# Side-chain choices in a minibinder for a Nostoc transcriptional regulator

The target is a transcriptional regulator from Nostoc, or possibly one domain of it.

Target sequence: MLEKSRRIPIQRMVKYIDLSKFWTEESDLSIETAHEKTGLNRRTLSSAKKGLLDRCQIDTLFKLKDLASDLAGREVSFDEIFKDDQA

Starting binder: SEVDDLFFRLLRIASEYNPKAWPIVTKALEKIEEKLKKAKKEGKSEEEIAKLIEEIKELIKEVIEALES

The two are predicted to dock like this:
């Protein structure tokens, strides 16, 4: 593509989206079921479950927070779904 | 999209250049989420939602400018 790629610098973001605190083996929630519930890309869901999602659309972020809230049975904050990376 | 590009730029700035910026970023995300959920609950038209998207872009730009200044 001759269009400029994203203007995001080469450096990785410090924060990752991490649902692993809420999406455990005990959650009885498969990637497939999560895809059906949210409409989100399976790769995105897998990365978020592992705490390795380093980029997404802002709409996707809100859907992932909603999923975390459903798993926790309460309202989950943005602070709870972001994980710091080691620089 | 333009909102997504601004969002990524905001996160990068908060993460790498001004670590005290993180609470400001999360508060902005809360405001954006609240505005979008309220608009959905109130049944806003597509035109009204498009206007809200422009307001969200301006909000993100203002936060970025404040953090960079």
């Amino acid at each position: 593509m001759l269009e400029k790629s994203r203007r995001i610098p080469i450096q990785r973001m410090v924060k990752y989206i991490d649902l692993s605190k809420f999406w455990t083996e005990e959650s009885d929630l498969s990637i497939e079921t999560a895809h059906e519930k949210t409409g989100l890309n399976r790769r995105t869901l897998s990365s978020a479950k592992k705490g390795l999602l380093d980029r997404c659309q802002i709409d996707t972020l809100f859907k992932l927070k909603d999923l975390a809230s459903d798993l926790a049975g309460r309202e989950v904050s943005f602070d709870e779904i972001f994980k710091d990376d080691q620089a | 999209s333009e909102v997504d590009d601004l969002f990524f730029r905001l996160l990068r700035i908060a993460s790498e250049y001004n670590p005290k910026a993180w609470p400001i970023v999360t508060k902005a995300l809360e405001k954006i989420e609240e505005k979008l959920k309220k608009a959905k609950k109130e049944g806003k038209s597509e035109e009204e939602i498009a206007k809200l998207i422009e307001e969200i872009k301006e909000l993100i730009k203002e936060v970025i400018e404040a953090l960079e200044s």

All structures and binding effects here are computational predictions, and none was measured in an experiment.

## Helix 1 and the loop that follows it

The first variant, R12->F, is about as likely to bind as the starting design, by the model. Neither arginine nor phenylalanine holds a steady contact with the target from this spot on binder helix 1, so the new ring apparently has nothing to work with. The starting design remains the incumbent, the best design so far and the one on which each variant is built.

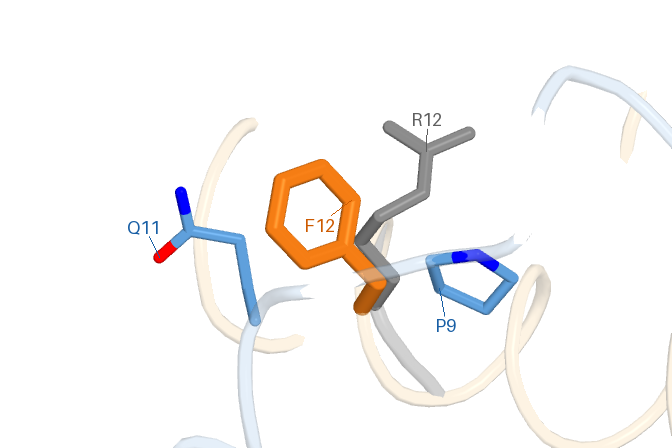
R12->F near target P9 and Q11, with the old side chain in gray, the new one in orange and target residues in blue. Throughout, dashed lines are the polar contacts of just the one model drawn; the text follows the consensus of the predictions, so the two can differ.

S15->H, in the binder's loop, is level with the incumbent by the score. Serine only grazes target V14 and K15, whereas the larger histidine rests against V14. This extra contact seems too peripheral to matter, and serine stays.

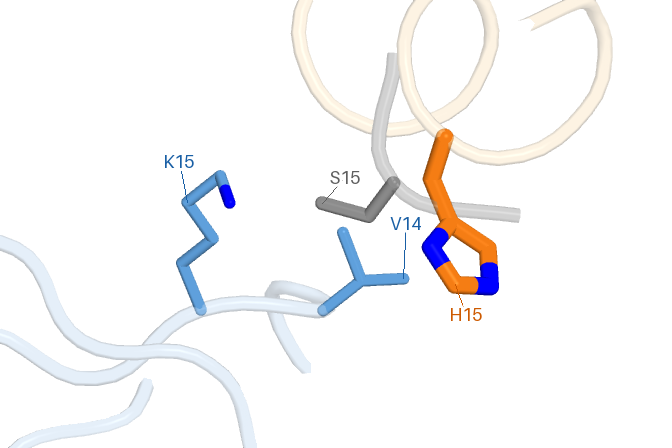
S15->H beside target V14 and K15.

## The helical faces opposite target I58, F62 and F78

With E33->F on helix 2, expected binding is about the same. The glutamate lies against target F62, K65 and F78 and forms a salt bridge with K65, but it also sits near the like charge of target D66. Phenylalanine touches all four residues, with neither the bridge nor the repulsion.

The pose shifts as well. Binder E30 takes over the bridge to K65 and binder T26 gains a hydrogen bond to target D79, while binder W22 loses its bond to D79 and binder K37 its bridge to D66. Gains and losses plausibly cancel, and the substitution is not kept.

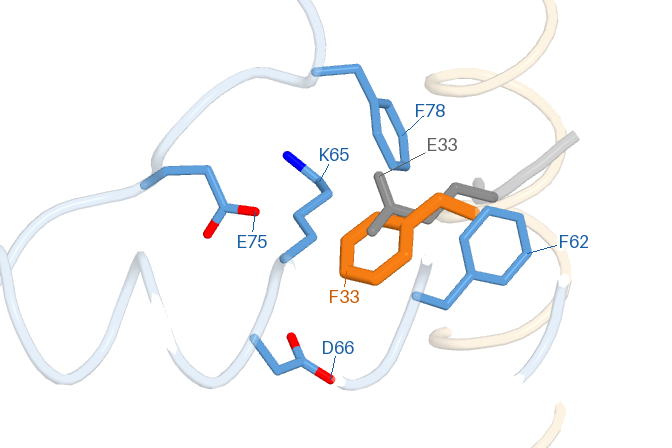
E33->F among target F62, K65, D66, E75 and F78.

The helix 1 pair V3->F/L11->W is neither superior nor inferior by the score. Binder F3 makes fuller contact with target I58 than valine does. W11, replacing a leucine with no steady partner, reaches target I17, D54, R55, C56 and F82 and hydrogen-bonds to the backbone of target K15. The contacts do not explain why so much new packing brings no gain, and neither substitution is carried forward.

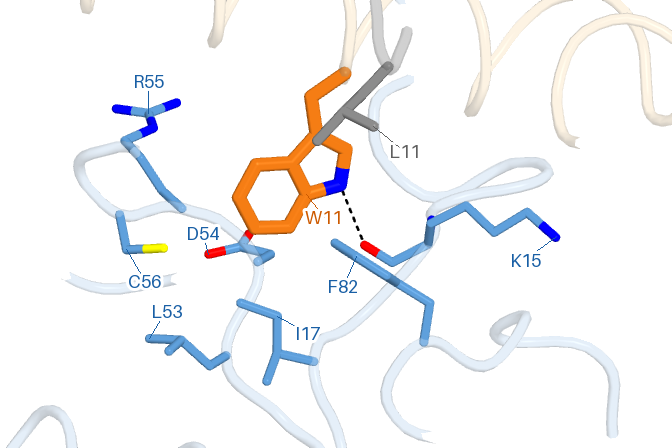
L11->W with target K15, I17, L53, D54, R55, C56 and F82.

L29->E is far less likely to bind, by the model. The leucine on helix 2 nestles against target L61 and F78, and with glutamate the model can no longer place the binder reliably. The probable cause is the cost of stripping water from a carboxylate and setting it among hydrocarbon side chains that cannot compensate its charge. Leucine stays.

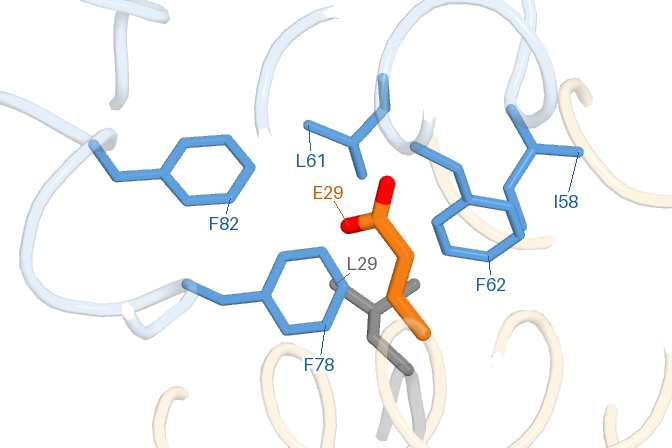
L29->E, with the variant laid onto the earlier design's pose, near target I58, L61, F62, F78 and F82.

F7->Q is expected to give a weaker binder. On helix 1, the phenylalanine covers target Q57, I58 and L61, while glutamine keeps only the I58 contact. A polar amide is probably a poor cover for this largely hydrophobic patch, and the incumbent stands.

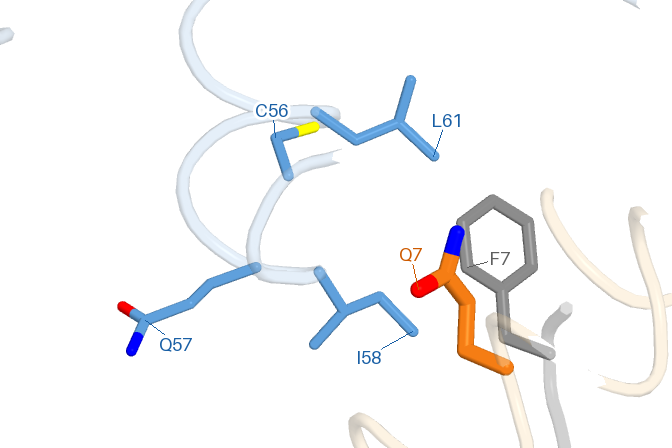
F7->Q facing target C56, Q57, I58 and L61.

E33->I is far inferior by the score. The glutamate's contacts with target F62, K65 and F78 give way to a complex with no dependable pose. Losing the charge is unlikely to be the whole reason, since phenylalanine is tolerated here. Isoleucine branches right beside the backbone, and it may fit this site badly or lack the reach of the other two side chains. Glutamate is retained.

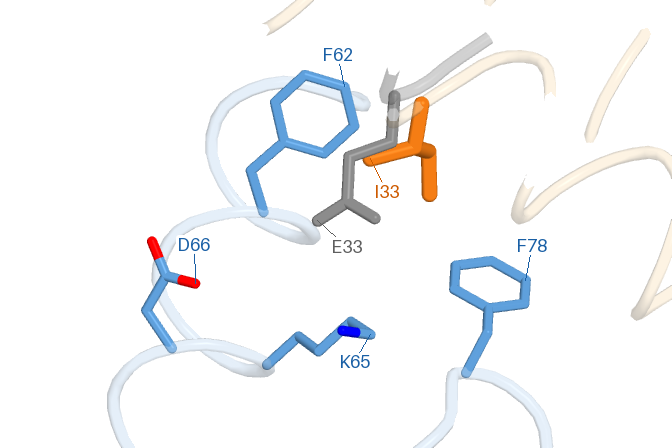
E33->I with target F62, K65, D66 and F78.

## Around target K15, R55 and F82

The variant F8->V is more likely to bind, by the model. Phenylalanine leans on R55 and C56 in a target loop, whereas valine has no steady contact at all, so the contacts do not account for the gain. One possibility is that a smaller residue lets helix 1 settle more comfortably. This variant becomes the incumbent.

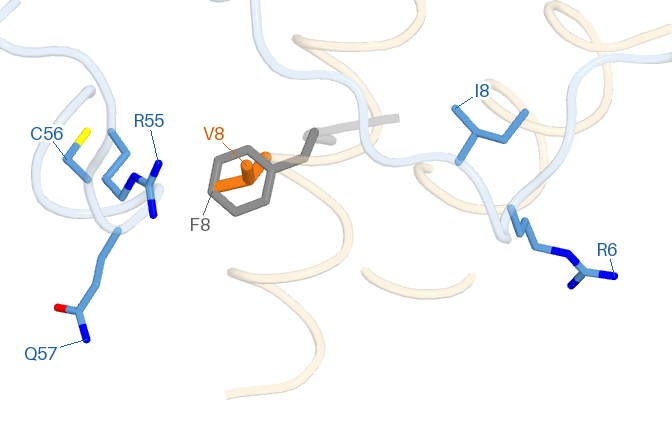
F8->V near target R6, I8, R55, C56 and Q57.

For W22->F, the model expects a weaker binder. Both rings, on helix 2, lie against target K15 and F82, but only tryptophan has an NH to donate a hydrogen bond to target D79. New contacts from binder T26 and L29 do not make up the difference. The lost bond and the smaller ring are likely causes, and W22 stays.

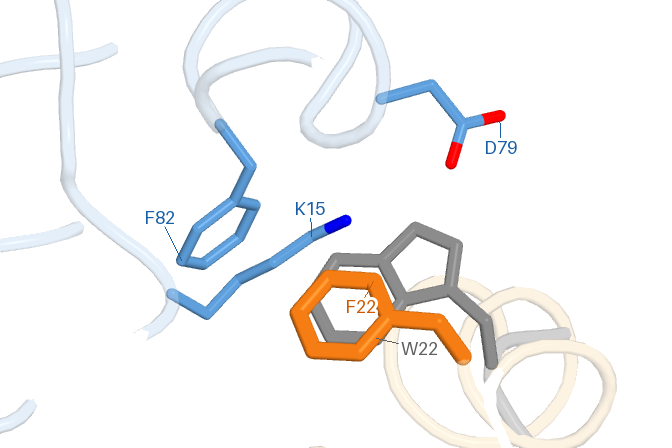
W22->F beside target K15, D79 and F82.

T26->V leaves the likelihood of binding essentially unchanged, by the model. Threonine, a turn further along helix 2, rests on target F78, while the similarly shaped valine just brushes F78 and D79. Neither the hydroxyl nor the closer contact appears decisive, and the incumbent keeps threonine.

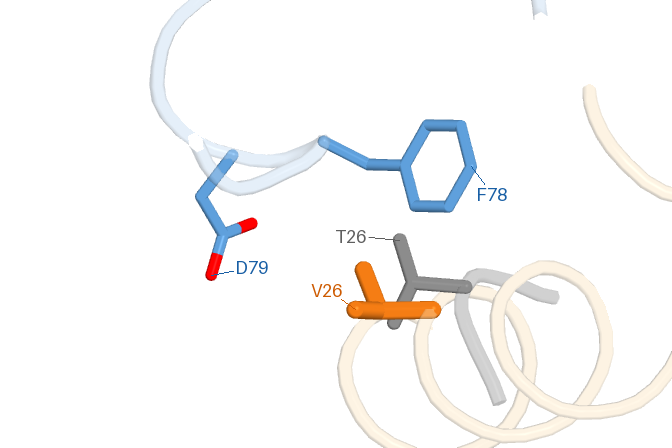
T26->V next to target F78 and D79.

L11->V is superior by the score. In the incumbent, which now carries V8, binder L11 touches target F82. Valine meets target K15 instead, and the neighboring binder R12 gains a contact with target M13. The shorter side chain may let this part of helix 1 lie better along target residues 13 to 15. The new incumbent carries both V8 and V11.

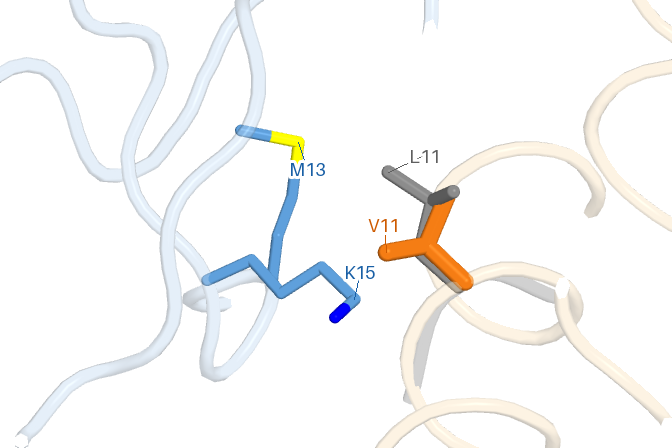
L11->V, with the old binder laid onto the new pose, near target M13 and K15.

R12->K is expected to be a weaker binder than this incumbent. Binder R12, free of steady contacts in the starting design, now lies along target M13 and V14 and hydrogen-bonds to the backbone of the target's own R12. Lysine keeps the charge and the packing but bonds to target Q11 instead.

Arginine's backbone bond may be the more useful one, so a position that is indifferent in one design can matter once its neighbors change. Arginine stays.

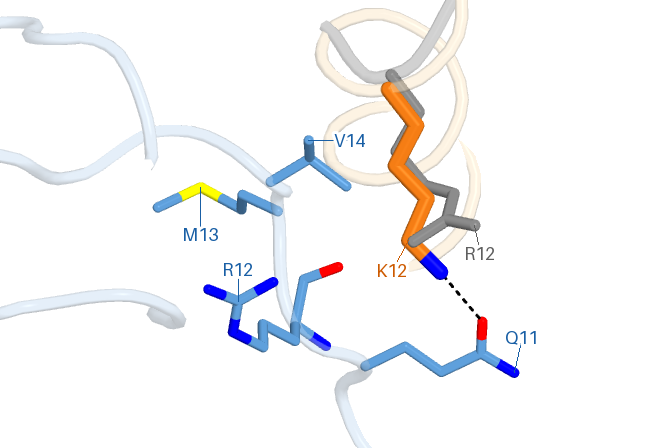
R12->K on the binder, with target Q11, R12, M13 and V14.

## Helix 2 along target F62 and F78

By the score, L36->F ties with the incumbent. Leucine and phenylalanine both sit against target F62, and the ring finds no additional partner. Either hydrophobic side chain seems adequate, so leucine remains.

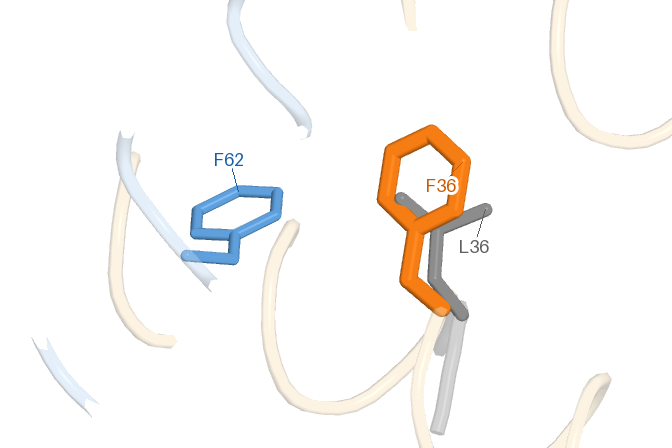
L36->F against target F62.

Shortening a side chain with E30->D makes no real difference to expected binding. Both acids touch target F78, and neither forms a salt bridge in this pose. Exact length appears unimportant here, and the substitution is not adopted.

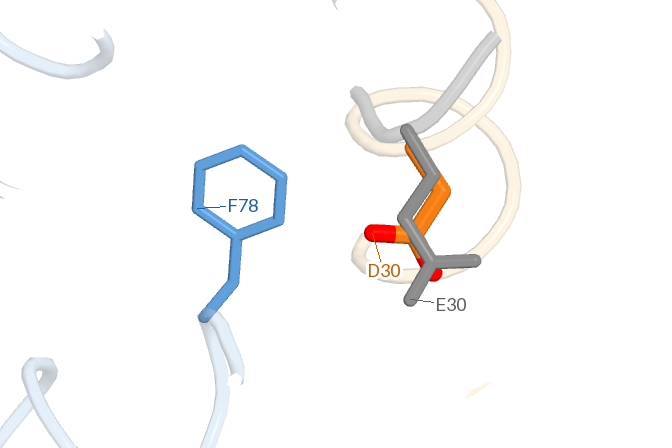
E30->D beside target F78.

## The surface around target C56 and L61

V8->W is less likely to bind, by the model. In the current incumbent, binder V8 touches target Q11 and M13. Tryptophan reaches a different site, made of target I17, D54, R55 and F82, and hydrogen-bonds to the backbone of target C56.

However, the pose shifts, and binder F7 loses its contacts with target M13, C56 and Q57. What the tryptophan gains may come at too high a price for its neighbor. The incumbent is unchanged.

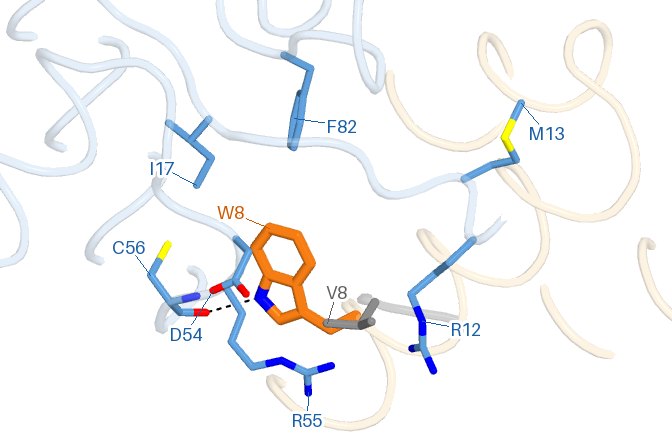
V8->W with target R12, M13, I17, D54, R55, C56 and F82.

The double substitution V11->F/L29->V is expected to make a much weaker binder. Binder F11 adds target F82 to the K15 contact, and V29 still touches target L61 and F78. Yet the pose moves: binder F7 loses target M13 and C56, binder V8 loses target Q11, and binder R12 comes near the like charge of target R55.

Added bulk at position 11, reduced bulk at position 29, or both could be responsible, as neither substitution is tested alone. Both are dropped.

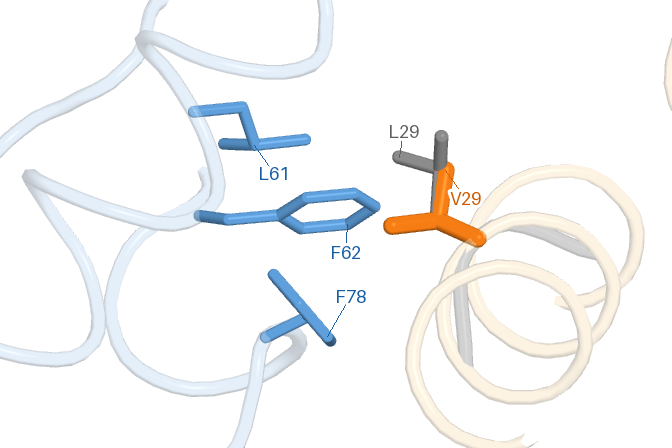
L29->V, with the old binder laid onto the new pose, near target L61, F62 and F78.

F7->M/V8->W is superior to the incumbent by the score. Methionine keeps the phenylalanine's contacts with target I58 and L61 but gives up M13, C56 and Q57. Binder W8 leaves valine's partners, target Q11 and M13, to lie against target I17, D54, R55, C56 and F82, with a hydrogen bond to the C56 backbone.

In the shifted pose, binder V3 meets target I58, binder D5 forms a salt bridge with target R55, and binder V11 reaches target F82. Binder R12 lets go of target residues 12 to 14.

Since V8->W alone is inferior, methionine makes the difference when tryptophan is present. Its flexible chain may accommodate a pose that suits the rigid phenylalanine ring poorly. Whether it would help without W8 is untested. Both substitutions are kept.

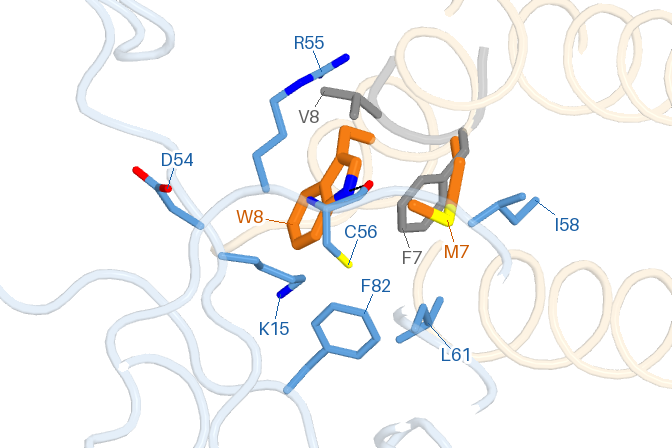
F7->M/V8->W among target K15, D54, R55, C56, I58, L61 and F82.

## What the target asks of a binder

The best design overall differs from the start by F7->M/F8->W/L11->V. It is far superior to the starting design by the score, and its interface is predicted with confidence.

Final binder: SEVDDLMWRLVRIASEYNPKAWPIVTKALEKIEEKLKKAKKEGKSEEEIAKLIEEIKELIKEVIEALES

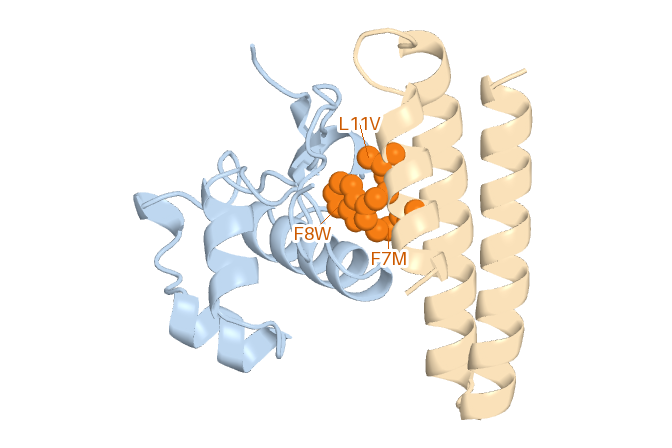
The whole final complex, with the target in pale blue, the binder in pale orange and the side chains that differ from the start as orange spheres.

On binder helix 1, the predictions favor a hydrophobic residue at position 7 over target I58 and L61. The preferred combination is a flexible methionine there and tryptophan at position 8, which fills the site between target I17, F82 and the D54 to C56 loop, along with a small valine at position 11. Polar contacts flank this core: binder D4 bonds to the backbone of target I58, binder D5 pairs with target R55, and binder R12 bonds to the backbone of target D54.

On helix 2, they favor tryptophan at position 22, where it can both touch target K15 and F82 and bond to D79, and leucine at position 29 against target F78. Binder I32 and L36 cover target F62, while binder E33 and K37 pair with target K65 and D66. Positions 15, 26, 30 and 36 tolerate the substitutions tried, and position 33 also accepts phenylalanine.

The predictions argue most strongly against a negative charge at position 29, isoleucine at 33, and F11 combined with V29. They also disfavor glutamine at 7, phenylalanine at 22, lysine at 12 in the design where it is tried, and W8 beside F7. Extra contacts alone do not reliably improve predicted binding to this target, so a large side chain is best judged together with its neighbors and the pose they share.